Reading a minibinder interface on a BLUF domain

The target is a BLUF domain-containing protein from Brevundimonas: MIRIAYRSKATRPELAVAALADIIAVSDQLNRRDGLSGGLLVSRGRFFQVLEGEAVDVDRALSRIGKDPRHKDVDVVFRSAVTRRLFRDWAVVAAQVTPDVAPEIDAAIDACDHAPVMAVERLRLLIERQRC

The starting design is a 93-residue minibinder: MKRALTDVEKEMLLIIVLHRIKQLRRRVRRENLSEEEKRRLRRKKYRKARRSLRRNGLDDRRELKRVFRRVQKHRPFRGFSFDEFWRDVFEGD

Folding the sequences together gives this model.
């Protein structure tokens, strides 16, 4: 199986909610059907997502996400073959509604291009701290 | 006192809250949990949702219903009942 991480942003600020809802719809469906796991960080219309699972399923998910006109500049910053999952399910952490960790979310999104492995680990830790 | 959320921020907050409730419902259905474990998880999640909504000024029924109807237009959230959600979050034990 593989793990990928990608970043993107809402095409316009007013589309950030619709973009988030569509990412949730795709990712939640694929988690239920195909056993995808991972998580999403969102801050001020910027998105950073990790997906884990079988390569065909992950690549299909990324293709569907990349076709959504509500977000743009989709850039895969990490792709690796893996033998173990870092994530049990699929979860979202948003800066606007978790102000205590907003700087940490922003730092992970800012660093994802040059330190993608670190950004993935930061997302995992943020999900654990926000566990439902 | 915290700053007032914009309409976009209110919708994002509610999307996240509803997604977490959906995951809770799935977990309770999927896992072989005792009735006490189910009750504890529901109470924990609804209290957390209530605190988050109150902290951000979404504890007025009319205003929350307005935001909820906008969020319901998105497919993942169409199946939620506002009246059930309100009872579970604000009128629970």
């Amino acid at each position: 199986m593989i793990r990928i991480a990608y970043r993107s942003k809402a095409t316009r600020p007013e589309l950030a909610v619709a973009a988030l809802a569509d990412i949730i719809a795709v990712s939640d469906q694929l988690n239920r059907r195909d056993g995808l796991s991972g998580g999403l960080l969102v801050s001020r219309g910027r998105f950073f997502q990790v997906l884990e699972g079988e390569a065909v399923d992950v690549d299909r998910a990324l293709s569907r996400i990349g076709k959504d006109p509500r977000h743009k500049d989709v850039d895969v910053v990490f792709r690796s073959a893996v033998t173990r999952r870092l994530f049990r399910d699929w979860a979202v952490v948003a800066a606007q509604v978790t102000p205590d960790v907003a700087p940490e979310i922003d730092a992970a999104i800012d660093a994802c291009d040059h330190a993608p492995v670190m950004a993935v680990e930061r997302l995992r830790l943020l999900i654990e701290r926000q566990r439902c | 006192m915290k700053r007032a959320l914009t309409d976009v921020e209110k919708e994002m907050l509610l999307i996240i809250v509803l997604h977490r409730i959906k995951q809770l419902r799935r977990r309770v259905r999927r896992e072989n949990l005792s009735e006490e474990e189910k009750r504890r998880l529901r109470r924990k999640k609804y209290r957390k949702a209530r605190r988050s909504l109150r902290r951000n000024g979404l504890d007025d029924r009319r205003e929350l219903k307005r935001v909820f109807r906008r969020v319901q237009k998105h497919r993942p959230f169409r199946g939620f009942s506002f009246d059930e959600f309100w009872r579970d979050v604000f009128e629970g034990d």

The site combines a helical face of the target, running from Ala16 to Arg32, with a neighboring stretch from Trp90 to Pro99 and the chain's end, Gln130 to Cys132. The helical face is largely nonpolar until it reaches Asp28 and Arg32. The binder lays its first helix across the site, while its second helix reaches the target's tail and a loop carrying His74, Pro76 and Phe77 rests against the helical face.

Every structure and every change in binding described here is computed, and none is measured. Each step makes one or two mutations in the reference, the best design so far. Mutations always refer to the binder.

Could M12L boost the binder's affinity for the target?

Prediction: No, binding likely stays level. Met12, in the binder's first helix, lies against the target's Ala16, Val17 and Leu20. Leucine keeps Val17 and Leu20 but lets go of Ala16. Either greasy side chain seems adequate for this nonpolar patch, and the starting design remains the reference.

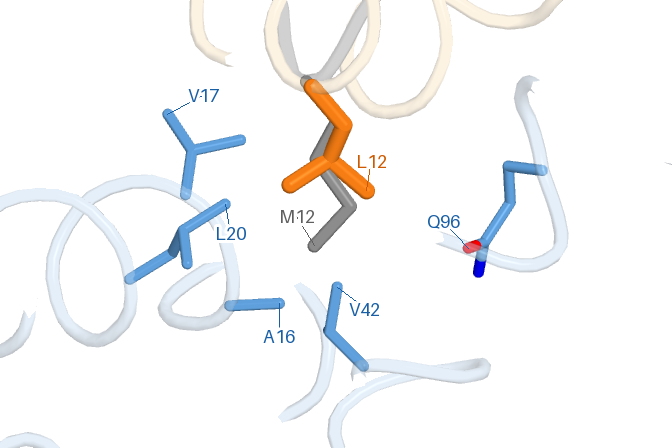
M12L is shown near the target's Ala16, Val17 and Leu20, with the old side chain gray, the new one orange and target residues blue. Each close-up shows one of several predicted models, with close polar atoms joined by dashes; a bond that most other predictions lack is treated as absent in the text.

If the I16L, K45I variant were built, would it beat the reference?

Prediction: Probably not; they would be even. In the first helix, leucine covers the target's Val92 and Ala94 just as Ile16 does. In the second, Lys45 has no lasting partner, and isoleucine only grazes the target's Cys132. Similar chemistry in one place and a marginal contact in the other may explain the tie. Neither mutation is kept.

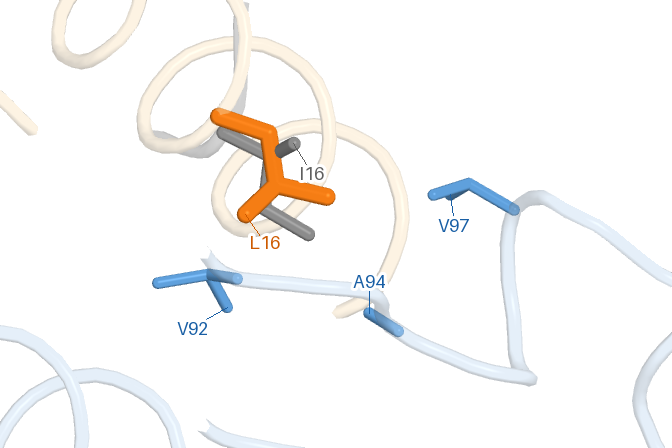
I16L is shown with the target's Val92, Ala94 and Val97.

Good or bad for binding: E11S with P76V?

Prediction: Neither good nor bad. Serine in the first helix meets the target's Val17, as Glu11 does, and valine in the loop takes over Pro76's contact with the target's Ala25. The side chains change but their partners do not, and the reference stands.

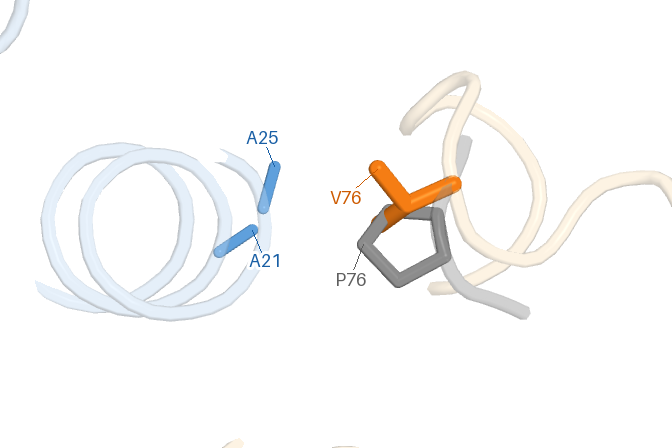
P76V is shown with the target's Ala21 and Ala25.

Does the K22Y, R26A variant gain or lose affinity?

Prediction: Neither; affinity is about unchanged. Lys22 and Arg26, in the first helix, both form salt bridges with the target's Asp28, but Arg26 also presses against the like-charged Arg32. Alanine makes no lasting contact, while Tyr22 leans on Arg32 and hydrogen bonds to it. The lost salt bridges may be offset by the new contact and reduced repulsion. The pair is set aside.

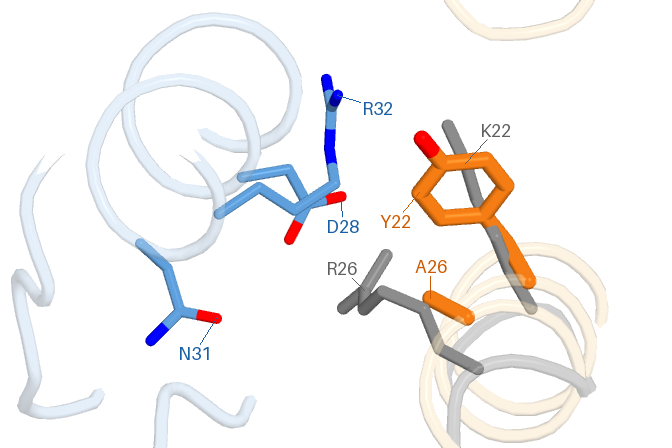
K22Y and R26A are shown with the target's Asp28, Asn31 and Arg32.

Could I15V with K44R strengthen binding?

Prediction: Yes, it likely does. The smaller valine in the first helix still rests on the target's Leu20, and neither lysine nor arginine at position 44, in the second helix, has a steady partner. The contacts do not explain the gain, and neither mutation can be credited alone. Both enter the reference.

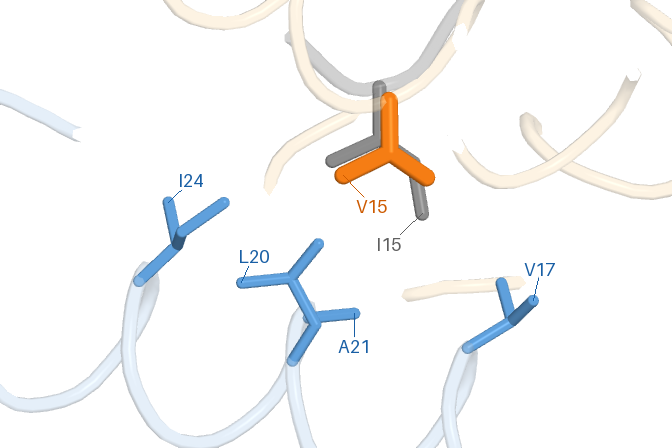
I15V is shown with the target's Val17, Leu20, Ala21 and Ile24.

Would a variant carrying M12Y and K45N outdo the reference?

Prediction: Probably not; it would fall short. Tyrosine keeps Met12's partners, reaches the target's Val42 and Gln96, and hydrogen bonds to the backbone of its Gly45. Meanwhile, Asn45 gives up the lysine's faint contact with the target's Arg131, and the binder's Lys48 loses its hydrogen bond to the Gln130 backbone. The ring may be too bulky, or the looser hold on the tail may matter more. Both mutations are dropped despite the added contacts.

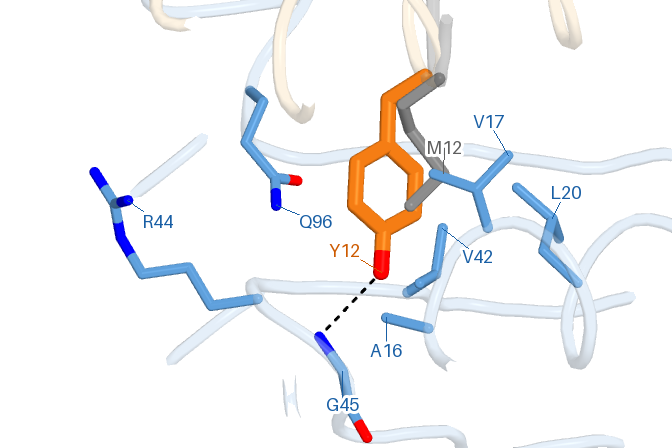
M12Y is shown with target residues including Ala16, Val17, Leu20, Val42, Gly45 and Gln96.

Is R26Y good or bad for binding?

Prediction: Good. Tyrosine surrenders the salt bridge to the target's Asp28, but stays against Arg32 without bringing a positive charge to it. The binder's His19 also gains a hydrogen bond to Asp28 and a contact with Val92. An aromatic ring is a natural partner for arginine, and alanine in the earlier pair offered no such surface, so the benefit plausibly comes from keeping contact while removing repulsion. R26Y joins the reference.

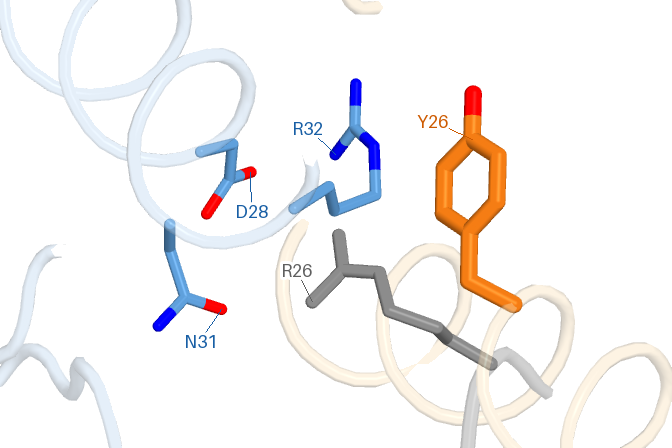
R26Y is shown with the target's Asp28, Asn31 and Arg32.

Is affinity gained or lost with R20M and R55Y?

Prediction: It is lost. Arg20, in the first helix, only brushes the target's Val92, and methionine finds no steady partner. Tyr55, in the second helix, reaches the target's Pro99, where arginine had no lasting contact. A ring against proline is usually agreeable, but it does not rescue this pair, and the cost cannot be assigned to either mutation. The reference stays.

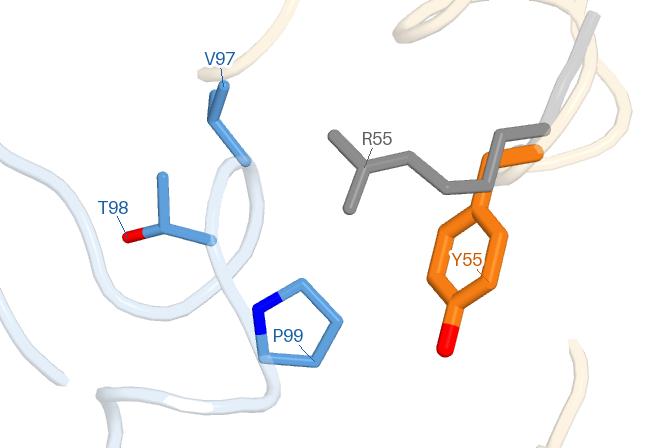
R55Y is shown with the target's Val97, Thr98 and Pro99.

Could H74Y with P76Y raise the binder's affinity?

Prediction: Yes, it likely raises it. Both sit in the binder's loop. Tyr74 covers the target's Val17, Ala18 and Ala21, as histidine does in the reference. Pro76 touches Ala21 and Ala25, whereas Tyr76 stretches over Ile24, Ala25 and Asp28 and hydrogen bonds to Asp28. The binder's Phe77 gains contact with Ala21, although His19 loses its bond to Asp28.

Small alanines leave room for broad rings, and tyrosine's hydroxyl suits the acidic edge of the patch. That may explain why this pair helps where the one containing Val76 did not, though neither tyrosine is tested alone. Both are carried forward.

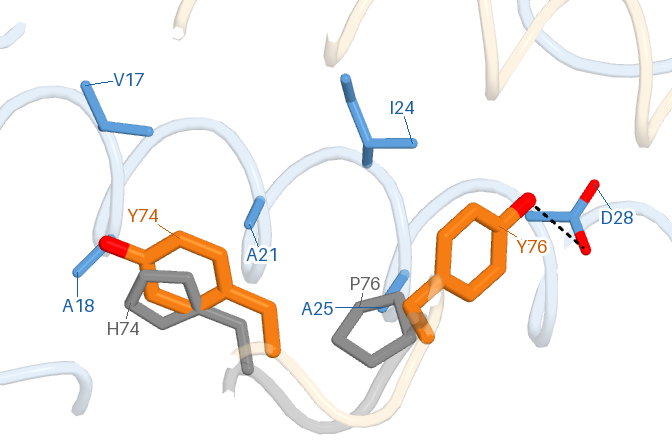
H74Y and P76Y are shown with the target's Val17, Ala18, Ala21, Ile24, Ala25 and Asp28.

Assuming the R20N variant were built, would it beat the reference?

Prediction: Probably not; it would bind less well. The binder's Arg20 now skims the target's Val93, Ala94 and Gln130, and the shorter asparagine holds on to none of them. This lone mutation shows that a lightly engaged residue can matter. Since methionine also loses contact here, arginine's combination of reach and charge may be what counts. Arg20 stays.

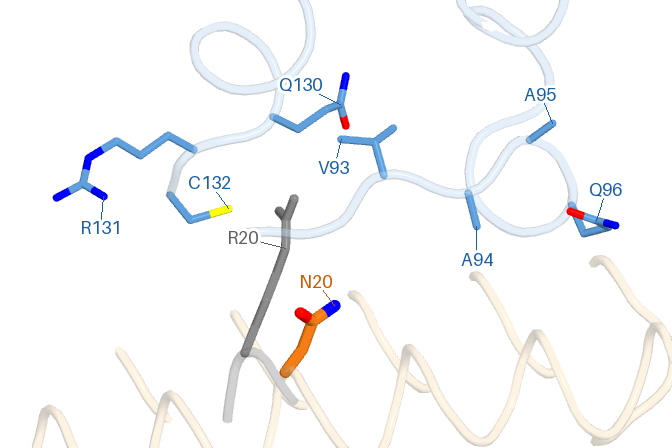
R20N is shown with target residues including Val93, Ala94 and Gln130.

Good or bad for binding: V15N together with R20E?

Prediction: Very bad. Val15 sits on the target's Leu20, while polar asparagine only grazes that residue and its nonpolar neighbors. Glu20 reverses the charge at its position, though it does hydrogen bond to the target's Gln130. The binder shifts on the target, and its Phe77 leaves Ala21. An amide on a greasy surface and the loss of arginine could both contribute. Neither mutation is kept.

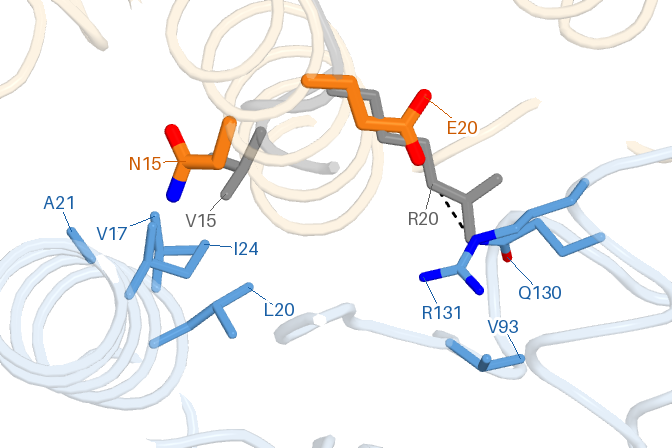
V15N and R20E are shown with target residues including Val17, Leu20, Ala21, Ile24 and Gln130.

Does the L13D, F77V variant gain or lose affinity?

Prediction: It loses a great deal. Leu13, in the first helix, lightly touches the target's Gln96 and Val97, and aspartate retains only a trace of contact with Gln96. In the loop, valine fails to reach the target's Ala21 as Phe77 does. Both mutations remove nonpolar bulk, and one adds a charge, so either could be costly. The reference is unchanged.

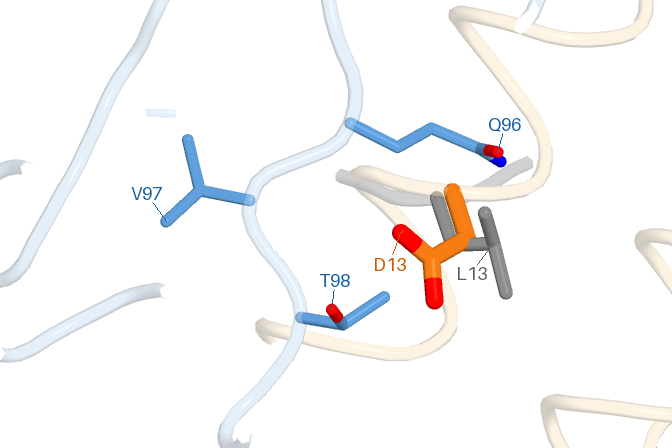
L13D is shown with the target's Gln96, Val97 and Thr98.

Could L13V by itself boost binding?

Prediction: No, it likely reduces binding sharply. Valine settles against the target's Gln96 but loses leucine's light touch on Val97, which hardly explains so large a drop. Valine and aspartate are both shorter than leucine and less favorable in a helix, so Leu13 may help hold the binder's first helix in shape. It is retained.

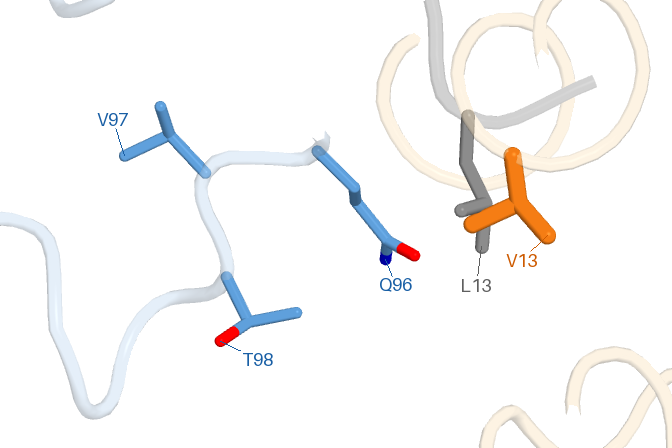
L13V is shown with the target's Gln96, Val97 and Thr98.

Would the F77I variant bind better than the reference?

Prediction: Probably not; it would fall short. Like valine before it, isoleucine loses the loop's contact from this position to the target's Ala21. The binder's Val15 also comes away from Leu20. Being nonpolar is apparently not enough: the ring's reach and shape may support the packing around it. Phe77 stays.

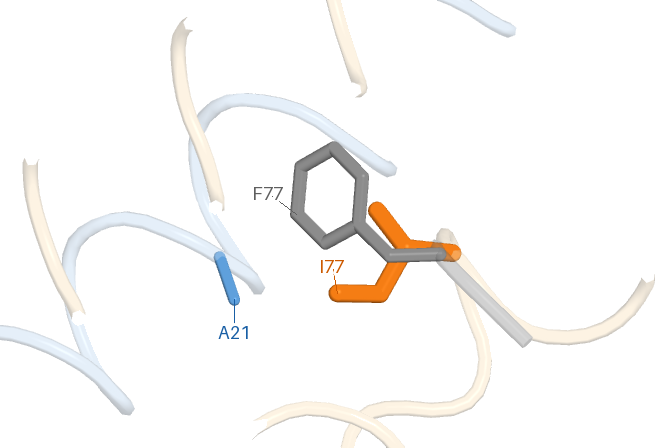
F77I is shown with the target's Ala21.

Is V17L combined with R20N good or bad for binding?

Prediction: Bad. Position 17 of the binder's first helix has no steady target contact as either valine or leucine, and Asn20 again loses the light contacts with the target's Val93, Ala94 and Gln130. R20N alone is already predicted to weaken binding, and V17L shows no sign of making up for it. Both are discarded.

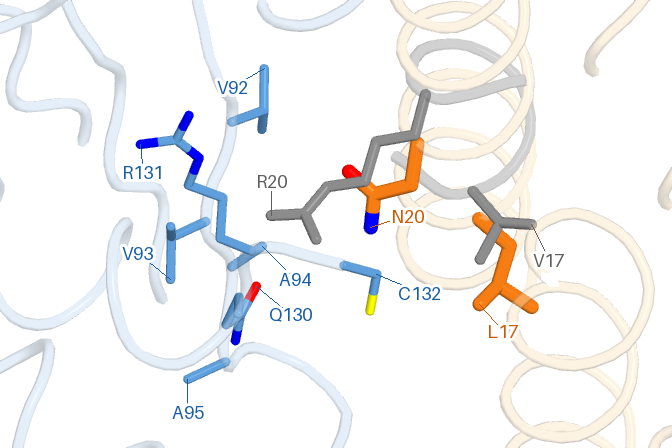
R20N and V17L are shown with target residues including Val93, Ala94 and Gln130.

Is affinity gained or lost with Y26N and K48Y?

Prediction: It is lost. Asn26 scarcely reaches the target's Arg32, on which the tyrosine rests. In the second helix, Tyr48 lies against the target's Gln130 and Cys132 but gives up Lys48's hydrogen bond to the Arg131 backbone. The loss fits the idea that position 26 benefits from a ring as well as a neutral charge, although the missing hydrogen bond may share the blame. Neither mutation is adopted.

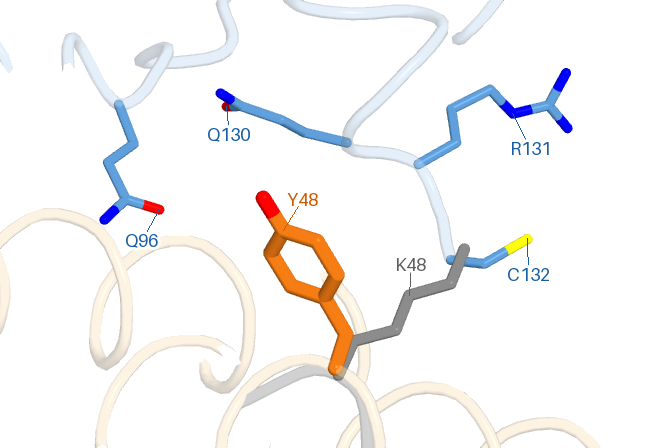
K48Y is shown with the target's Gln96, Gln130, Arg131 and Cys132.

The best design overall carries I15V, R26Y, K44R, H74Y and P76Y. It is predicted to bind far better than the starting design, and its interface is modelled with confidence.

Its sequence is: MKRALTDVEKEMLLVIVLHRIKQLRYRVRRENLSEEEKRRLRRRKYRKARRSLRRNGLDDRRELKRVFRRVQKYRYFRGFSFDEFWRDVFEGD

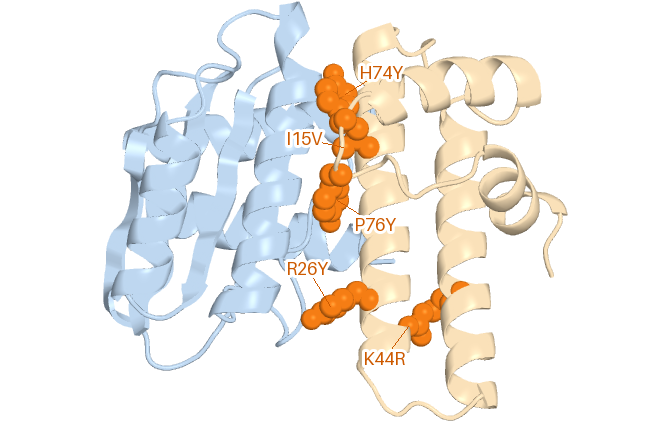
The whole final complex is shown with the target pale blue, the binder pale orange and the side chains that differ from the start as orange spheres.

What, then, does this target want? The predictions favor nonpolar side chains from the binder's first helix, with Met12 and Val15 on the patch around the target's Leu20 and Ile16 against its Val97. They favor aromatic rings at binder positions 74, 76 and 77 along the target's alanine-rich helix, with Tyr76 bonding to Asp28 and His19 lying against Ile24 and Asp28. Opposite the target's Arg32, they favor tyrosine over arginine at position 26. They also favor keeping the binder's Leu13 and Arg20, slight as their contacts look, and, less certainly, Lys48 for its bond to the backbone of the target's tail.

The predictions argue against shortening Leu13, replacing Arg20 or trading Phe77 for a branched aliphatic residue. On evidence from paired mutations only, they also discourage a polar residue at position 15 and tyrosine at 12 or 48. An added contact is no guarantee of better predicted binding, and a faint one does not make a residue dispensable.